An arginine on an exposed strand marks one edge of this site on the copper chaperone PCu(A)C, where a small hydrophobic patch lies among lysines. The binder is a nanobody of 118 residues. All structures and effects on binding described here are computed by a predictive model, with nothing measured at the bench.

The target sequence is: MMRWMMTLLAGLLTAVAADAHEAAGQHGGRTTDVGAYHVELVAKGETVDLFVTNAKQEPVSAGGFKGAAILVLGGKATRIPLAPAEGNRLSGTAPMALGERPKGAVQLTGPDGATANGKLH

The starting nanobody is: QWQLVESGGGLVQAGGSLRLSCTASGFTSGILLMGWYRQTAGNEREWVAFIFSGGLTLYADSVKGRFTISRDNAKNTVYLQMNSLKPEDTAVYYCATLGNGAEGMTSWGQGTPVTVSS

Predicted complex (target, then binder):
């Protein structure tokens, strides 16, 4: 108990306290700013997910958004359309399984029709 | 049909600089992205640098910090400023484009050879 309370910071809270830094990657993905929004791109196999939060990092309904991921895959720029899914998630399918963190950008059009881009690293 | 014309290649000593340019003509739709690939004998083309219509840039790790890509949207022209050139940069450099709505890079020029002597 007492050792876990000291390691509470190192156990469960190490994941929270240290990993709460910058609120980066709630889903283990890559974060960037796109216009007025914060986004997190998550790639698993051929699935590309984009999670959208507002300036206060609160989830924003994906309805009314249009998105795209422009990724360098196999040395070629590839556009992957992202359509609204449940919650704050937009989703699309890549033409191949994605490796480690491919370089690219995210394009997002909000419900007001404004389009912005954000760079991924 | 559109056309890509590369220029600016040549022979240069290691440590030197070259500036490549590529002009796209015949496009009626916007071009989302322009950029450069390079190819050495016996190898696949590798990407070098891309620039989006909005000005975002991407660089291959091997050229980051040495090469600068820029774009003049009014002229549909992309430039590659290559500084601190190394013998390993010797290749044929190809211009490429991605049109709006296209799924991948679909346009290539004839290439411009660059030779960096040691």
């Amino acid at each position: 108990m007492m050792r876990w309370m000291m390691t509470l910071l190192a156990g469960l809270l190490t994941a929270v306290a240290a990993d709460a830094h910058e609120a980066a990657g709630q889903h283990g993905g890559r974060t960037t700013d796109v216009g007025a929004y914060h986004v997190e791109l998550v790639a698993k196999g051929e699935t590309v997910d984009l999670f959208v939060t507002n300036a206060k990092q609160e989830p924003v309904s994906a309805g009314g958004f249009k998105g795209a991921a422009i990724l360098v895959l196999g040395g070629k720029a590839t556009r992957i359309p992202l359509a609204p899914a449940e919650g704050n998630r937009l989703s699309g399918t890549a033409p191949m399984a994605l490796g480690e963190r491919p370089k690219g950008a995210v394009q997002l059009t909000g419900p007001d029709g404004a389009t912005a881009n954000g760079k991924l690293h | 049909q559109w056309q890509l014309v590369e220029s600016g290649g040549g022979l240069v000593q290691a440590g030197g600089s070259l500036r490549l340019s590529c002009t796209a003509s015949g496009f009626t739709s916007g071009i989302l992205l322009m950029g450069w690939y390079r190819q050495t004998a016996g190898n696949e083309r590798e990407w070098v640098a891309f620039i989006f219509s909005g000005g975002l840039t991407l660089y291959a790790d091997s050229v980051k910090g040495r090469f600068t890509i820029s774009r003049d949207n009014a002229k549909n022209t992309v430039y590659l400023q290559m500084n601190s050139l190394k013998p390993e940069d010797t290749a044929v450099y190809y211009c490429a484009t991605l049109g709006n709505g296209a799924e991948g890079m679909t346009s290539w020029g004839q290439g411009t050879p660059v030779t960096v002597s040691s």

Numbering runs sequentially along each chain, without an antibody scheme. At the start, the binder's CDR3 loop pairs with the backbone of target Ala77 and Arg79, while CDR2 reaches from target Ile70 and Val72 across to Lys119. Each design makes substitutions in the current lead, the best binder so far.

What happens with Leu98Lys, at a CDR3 position that only grazes target Ala77? The substitution is predicted to impair binding, and the starting design stays. Lysine rests against Ala77, but binder Glu103 loses its backbone hydrogen bond with target Arg79. A positive charge may sit poorly here, beside a strand that already carries Lys76 and Arg79.

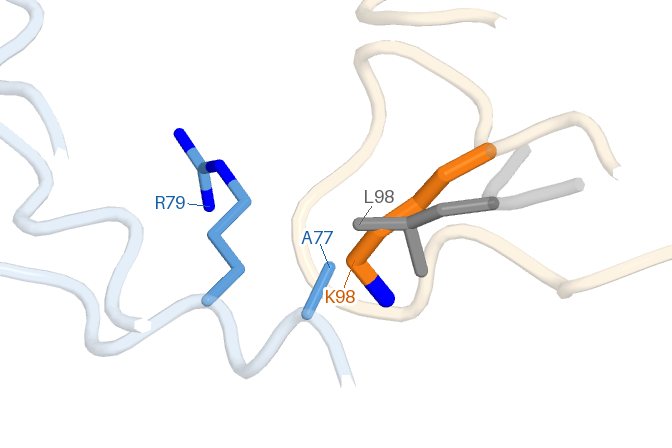
Leu98Lys beside target Ala77 and Arg79, with the old side chain in gray, the new one in orange and target residues in blue. Dashes in these pictures mark polar contacts in a single prediction; the description keeps to bonds found in a majority of the models.

How does Leu98Met + Glu103Asp fare, changing the same leucine along with the glutamate that bonds to target Arg79? The pair is predicted to improve binding and becomes the current lead. Met98 settles against target Ala77 and Asp103 keeps the backbone bond, although binder Tyr37 loses its hydrogen bond to target Gly75. Methionine plausibly offers closer packing without lysine's charge, but its share cannot be separated from that of aspartate.

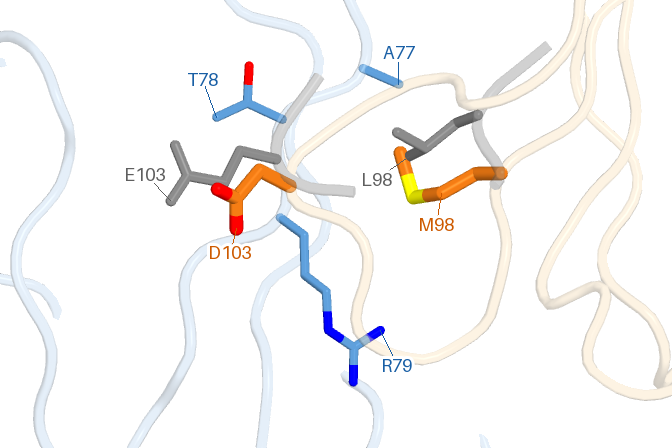
Leu98Met + Glu103Asp with target Ala77, Thr78 and Arg79.

Does Thr57Val matter, given that this CDR2 threonine hydrogen-bonds through its backbone to target Lys119? It is predicted to be tolerated, with no real change, so the current lead keeps threonine. Valine makes the same bond, which suggests that the side-chain hydroxyl is dispensable.

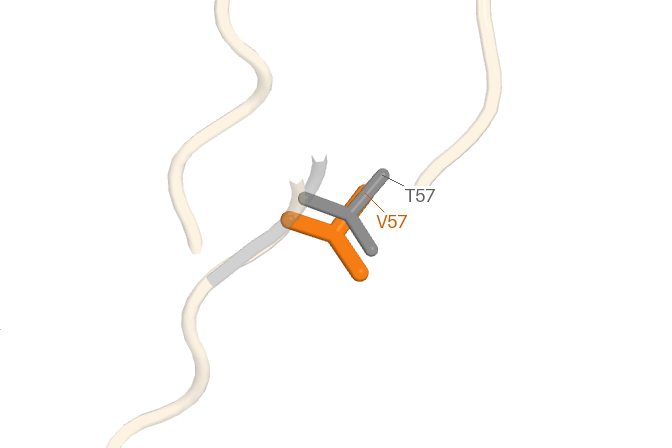
Thr57Val, with no target residue near enough to be drawn.

What follows from Phe52Leu + Ala102Ser + Asp103Thr? Binder Phe52 lies against target Ile70 and Ala105, while Ala102 brushes target Arg79 and Asp103 pairs with its backbone. The combination is predicted to be advantageous, and all three substitutions are carried forward. Leu52 contacts target Asn117 instead, binder Phe50 gains target Ile70, and binder Leu32 meets Arg79. Ser102 and Thr103 keep their predecessors' contacts. A smaller residue at 52 may let its neighbors fit more closely, though this design does not isolate it.

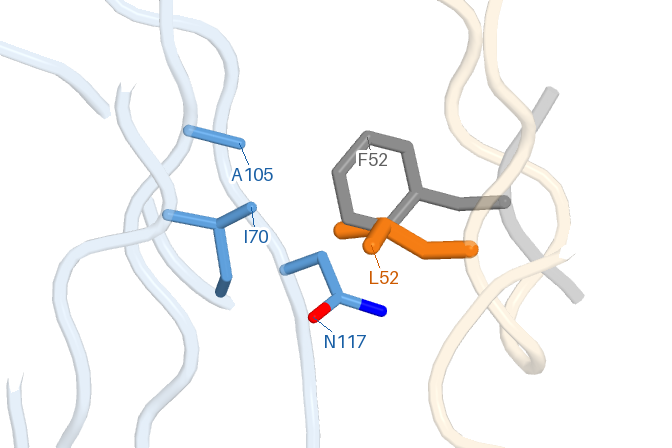
Phe52Leu among target Ile70, Ala105 and Asn117.

What about Leu33Tyr + Tyr59Pro, where the leucine lightly touches target Ile70 and Ala77 and the tyrosine just reaches target Lys103? This design is predicted to be severely damaging and is dropped. Tyr33 presses on Ile70, Pro59 has no lasting contact, and binder Tyr37 and Trp47 gain contacts with target Lys76 and Gly75, respectively. Those gains do not explain the result. Proline may distort the strand at the end of CDR2, or the new ring may crowd the interface.

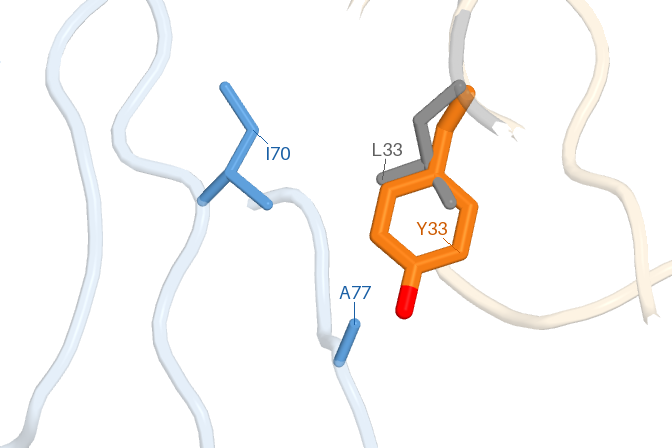
Leu33Tyr next to target Ile70 and Ala77.

How does the interface respond to Gly54Tyr + Thr57Ile + Asn100Asp? Gly54 skims target Asn117, Thr57 bonds to target Lys119, and Asn100 has no steady partner. The set is predicted to diminish binding, leaving the current lead in place. Tyr54 reaches target Thr115 and binder Trp47 engages target Gly75, but Ile57 loses the backbone bond and Asp100 remains unpaired. The added bulk may shift CDR2 away from Lys119.

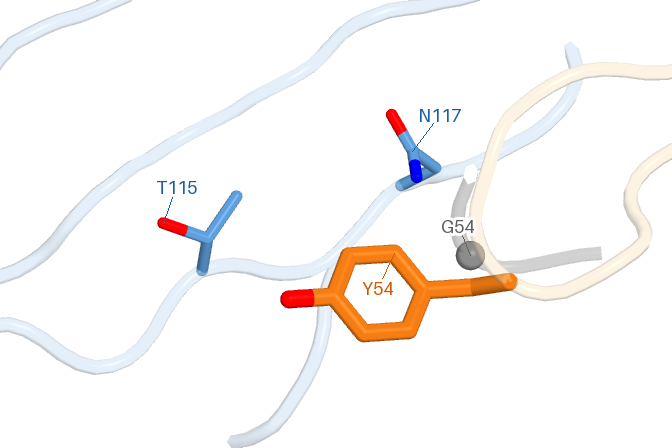
Gly54Tyr with target Thr115 and Asn117.

What does Gly101Arg do at a CDR3 position with no consistent target contact? It is predicted to boost binding and joins the current lead. Arg101 only grazes target Arg79, while binder Met98 gains packing against target Thr78. This lone substitution earns the credit, but two arginines offer no charge attraction. Replacing a flexible glycine may instead steady the loop.

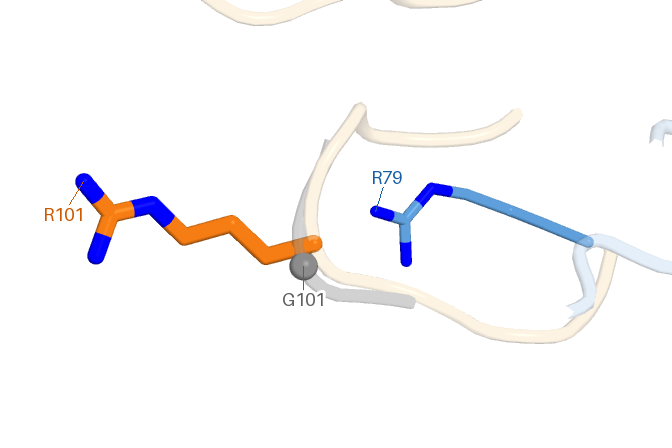
Gly101Arg near target Arg79.

Where does Leu52Phe + Asn100Asp take the design, with Leu52 resting on target Asn117 and the backbone of Asn100 now bonding to target Arg79? The pair is predicted to impair binding and is not kept. Asp100 preserves the bond, and Phe52 returns to target Ile70 and Ala105. However, binder Phe50, Leu58 and Met98 lose their respective contacts with target Ile70, Lys103 and Thr78. The two phenylalanines may compete for Ile70, although the aspartate could also contribute.

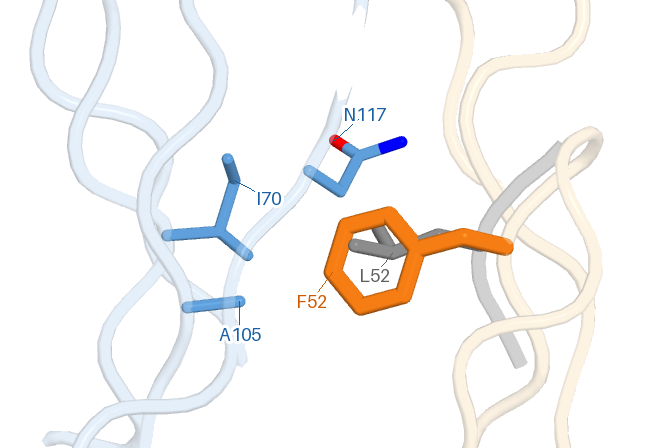
Leu52Phe among target Ile70, Ala105 and Asn117.

What is the effect of Leu32Gly + Phe50Trp + Asn100Tyr? Leu32 leans on target Arg79, Asn100 bonds to it, and Phe50 covers target Ile70, Val72 and Ala77. The design is predicted to diminish binding sharply, so the current lead stands. Trp50 adds target Leu71 and Tyr100 keeps the backbone bond, but Gly32 loses Arg79, and packing on target Lys103 and Thr78 disappears. The larger ring may wedge the surfaces apart while glycine removes support at the edge.

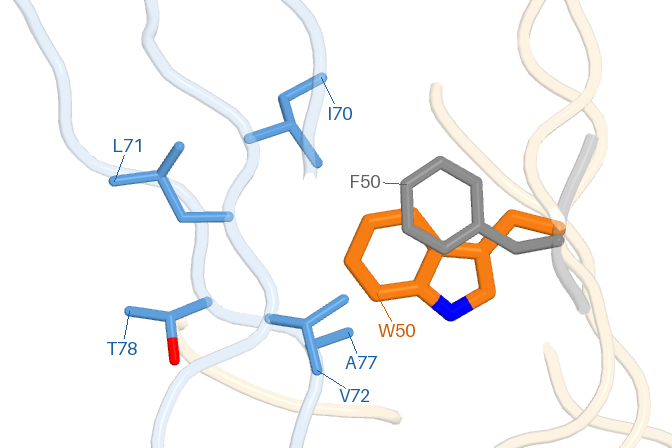
Phe50Trp with target Ile70, Leu71, Val72, Ala77 and Thr78.

How does Leu52Asp + Thr103Ala + Met105Val compare? In the binder, Leu52 contacts target Asn117, Thr103 pairs with the backbone of target Arg79, and Met105 now only brushes target Ala77. These substitutions are predicted to be highly damaging and are discarded. The binder cannot be placed reliably, so there are no new contacts to interpret. Burying a carboxylate beside the hydrophobic patch is one possible cause, and a disturbed CDR3 is another.

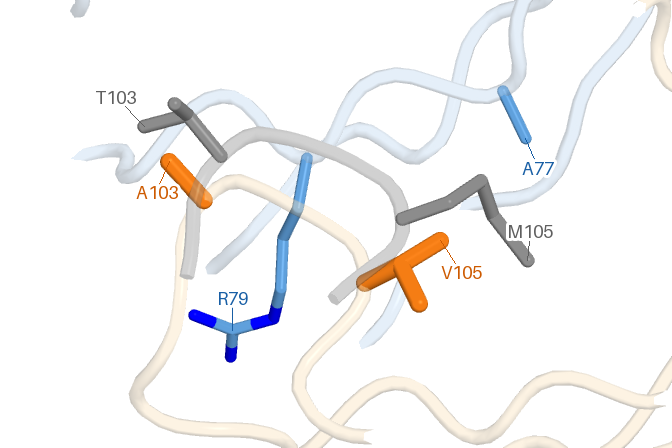
Thr103Ala + Met105Val with target Ala77 and Arg79.

What comes of Leu32Tyr + Thr57Asn + Gly104Tyr, replacing residues that respectively lean on target Arg79, bond to target Lys119 and graze target Ala77? The set is predicted to be tolerated without a clear gain, and is not adopted. Tyr32 keeps Arg79, adds target Ile70 and hydrogen-bonds to target Gln107. Asn57 retains its bond, and Tyr104 lies against target Lys76 and Thr78. Meanwhile, binder Met98 loses Thr78 and Asn100 loses its bond to Arg79, so gains and losses may cancel.

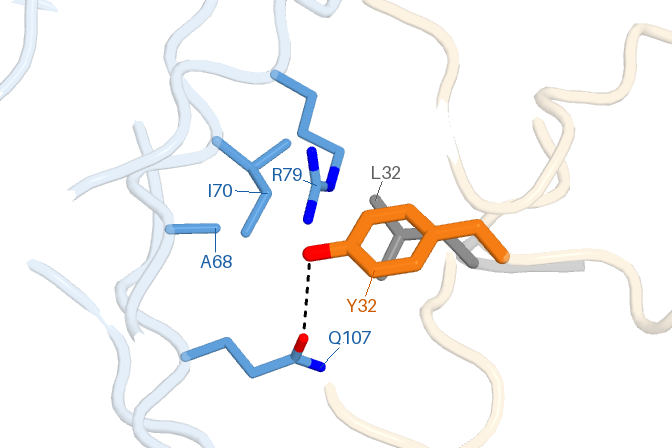
Leu32Tyr with target Ala68, Ile70, Arg79 and Gln107.

What if CDR3 receives Asn100Arg + Arg101Asp + Ser102Gly? Asn100 bonds to target Arg79, which the other two touch lightly. The change is predicted to impair binding, and the current lead is retained. Neither Arg100 nor Asp101 holds a steady contact, while Gly102 still skims Arg79. A loop loosened by glycine could account for the lost bond, but the three effects are entangled.

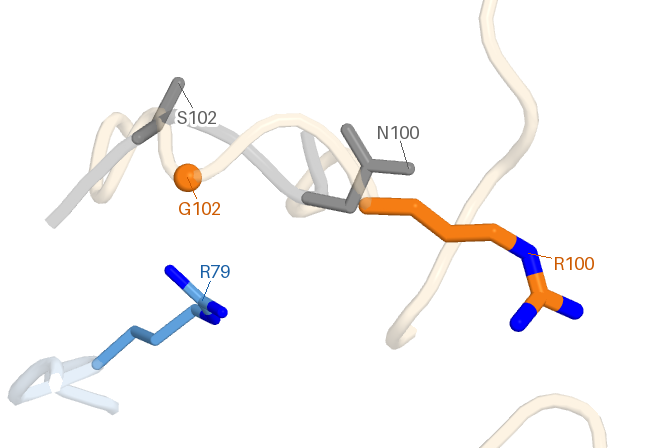
Asn100Arg + Ser102Gly near target Arg79.

How does Leu56Ile + Leu58Pro + Asn100Arg turn out? Leu56 lies along target Asn117, Gly118 and Lys119, Leu58 contacts target Lys103, Gly104 and Lys119, and Asn100 bonds to target Arg79. Predicted binding is essentially unchanged, as is the current lead. Ile56 and Arg100 preserve the old contacts, showing that arginine can support this backbone bond. Pro58 keeps only Gly104, and binder Thr57 loses its bond. New packing may compensate, with binder Phe50 reaching target Gly104 and Ala105, and binder Leu52 reaching target Ile70.

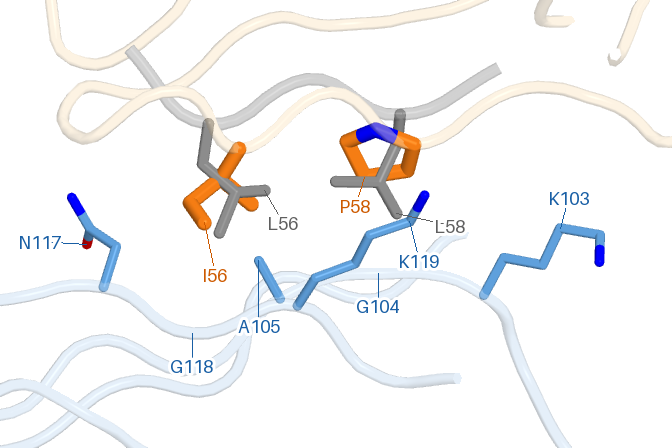
Leu56Ile + Leu58Pro with target Lys103, Gly104, Ala105, Asn117, Gly118 and Lys119.

What does Asn100Ser + Arg101Asp do, when the asparagine bonds to target Arg79 and the binder's arginine just reaches it? The pair is predicted to be tolerated, roughly matching the current lead without replacing it. Ser100 keeps the backbone bond and Asp101 the glancing contact. Since the charge can be reversed here, the earlier gain at 101 probably owes more to loop shape than to positive charge.

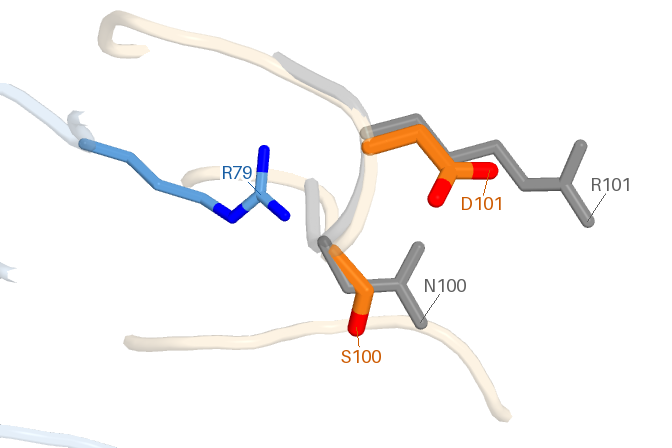
Asn100Ser + Arg101Asp beside target Arg79.

And what of Leu52Phe + Asn100Ser + Arg101Gly, which alters the leucine on target Asn117 and the same two neighbors of target Arg79? It is predicted to diminish binding and is set aside. Ser100 holds the bond, but Gly101 has no steady contact. Phe52 again takes up target Ile70 and Ala105, as binder Phe50 loses Ile70 and Leu58 loses target Lys103. The repeated pattern supports competition between the rings, though restoring glycine may also cost something.

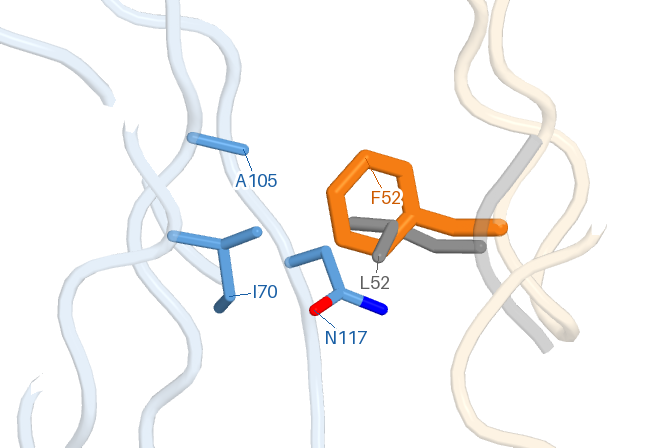
Leu52Phe alongside target Ile70, Ala105 and Asn117.

What results from Leu32Asp + Phe50Arg + Thr103Gly? Binder Leu32 and Thr103 both engage target Arg79, and Phe50 sits over target Ile70, Val72 and Ala77. The design is predicted to impair binding greatly and is rejected. No dependable arrangement of the complex emerges, so any explanation is tentative. Arginine would put a charge on a hydrophobic patch with basic surroundings, while the other substitutions could remove packing and loosen CDR3.

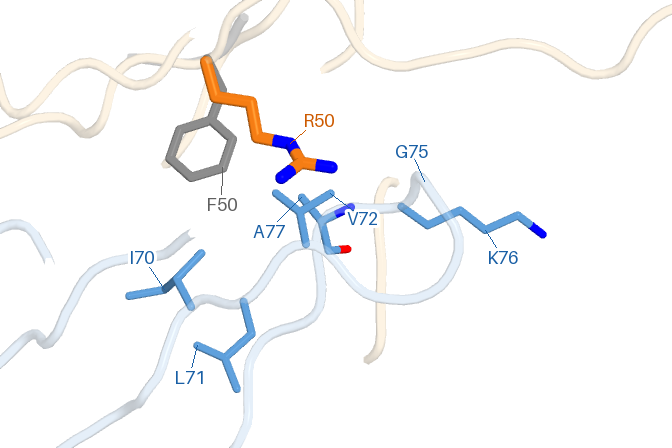
Phe50Arg, laid onto the earlier design's pose, with target Ile70, Leu71, Val72, Gly75, Lys76 and Ala77.

The best design overall is the one completed by Gly101Arg. Relative to the start it carries Phe52Leu + Leu98Met + Gly101Arg + Ala102Ser + Glu103Thr, which together are predicted to improve binding greatly, with a confidently modelled interface.

Its sequence is: QWQLVESGGGLVQAGGSLRLSCTASGFTSGILLMGWYRQTAGNEREWVAFILSGGLTLYADSVKGRFTISRDNAKNTVYLQMNSLKPEDTAVYYCATMGNRSTGMTSWGQGTPVTVSS

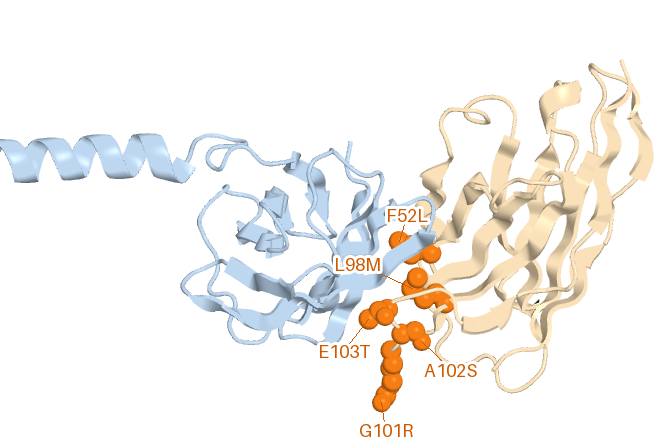
The whole final complex, with the target in pale blue, the binder in pale orange and side chains that differ from the start as orange spheres.

The predictions favor a binder with a hydrophobic center of moderate bulk. Its Phe50 covers target Ile70, Val72 and Ala77, its Trp47 meets target Val72 and Lys103, and its uncharged Met98 lies on target Ala77 and Thr78. Designs with leucine at binder position 52 fare better than those with phenylalanine, apparently by leaving room for Phe50. Aliphatic residues at binder positions 56 and 58 cover the surface around target Lys119, and binder Asp61 forms a salt bridge with target Lys103, although neither Asp61 nor Trp47 is varied.

Around that center, the predictions favor backbone hydrogen bonds, from binder position 57 to target Lys119 and from 100 and 103 to target Arg79, each compatible with several side chains. They also favor leucine or tyrosine at 32 to rest against Arg79, and something other than glycine at 101. Lysine at 98 is best avoided. On the less direct evidence of combined substitutions, so are charges at 50 and 52, larger rings at 33 and 50, proline at 59, and new glycines near target Arg79.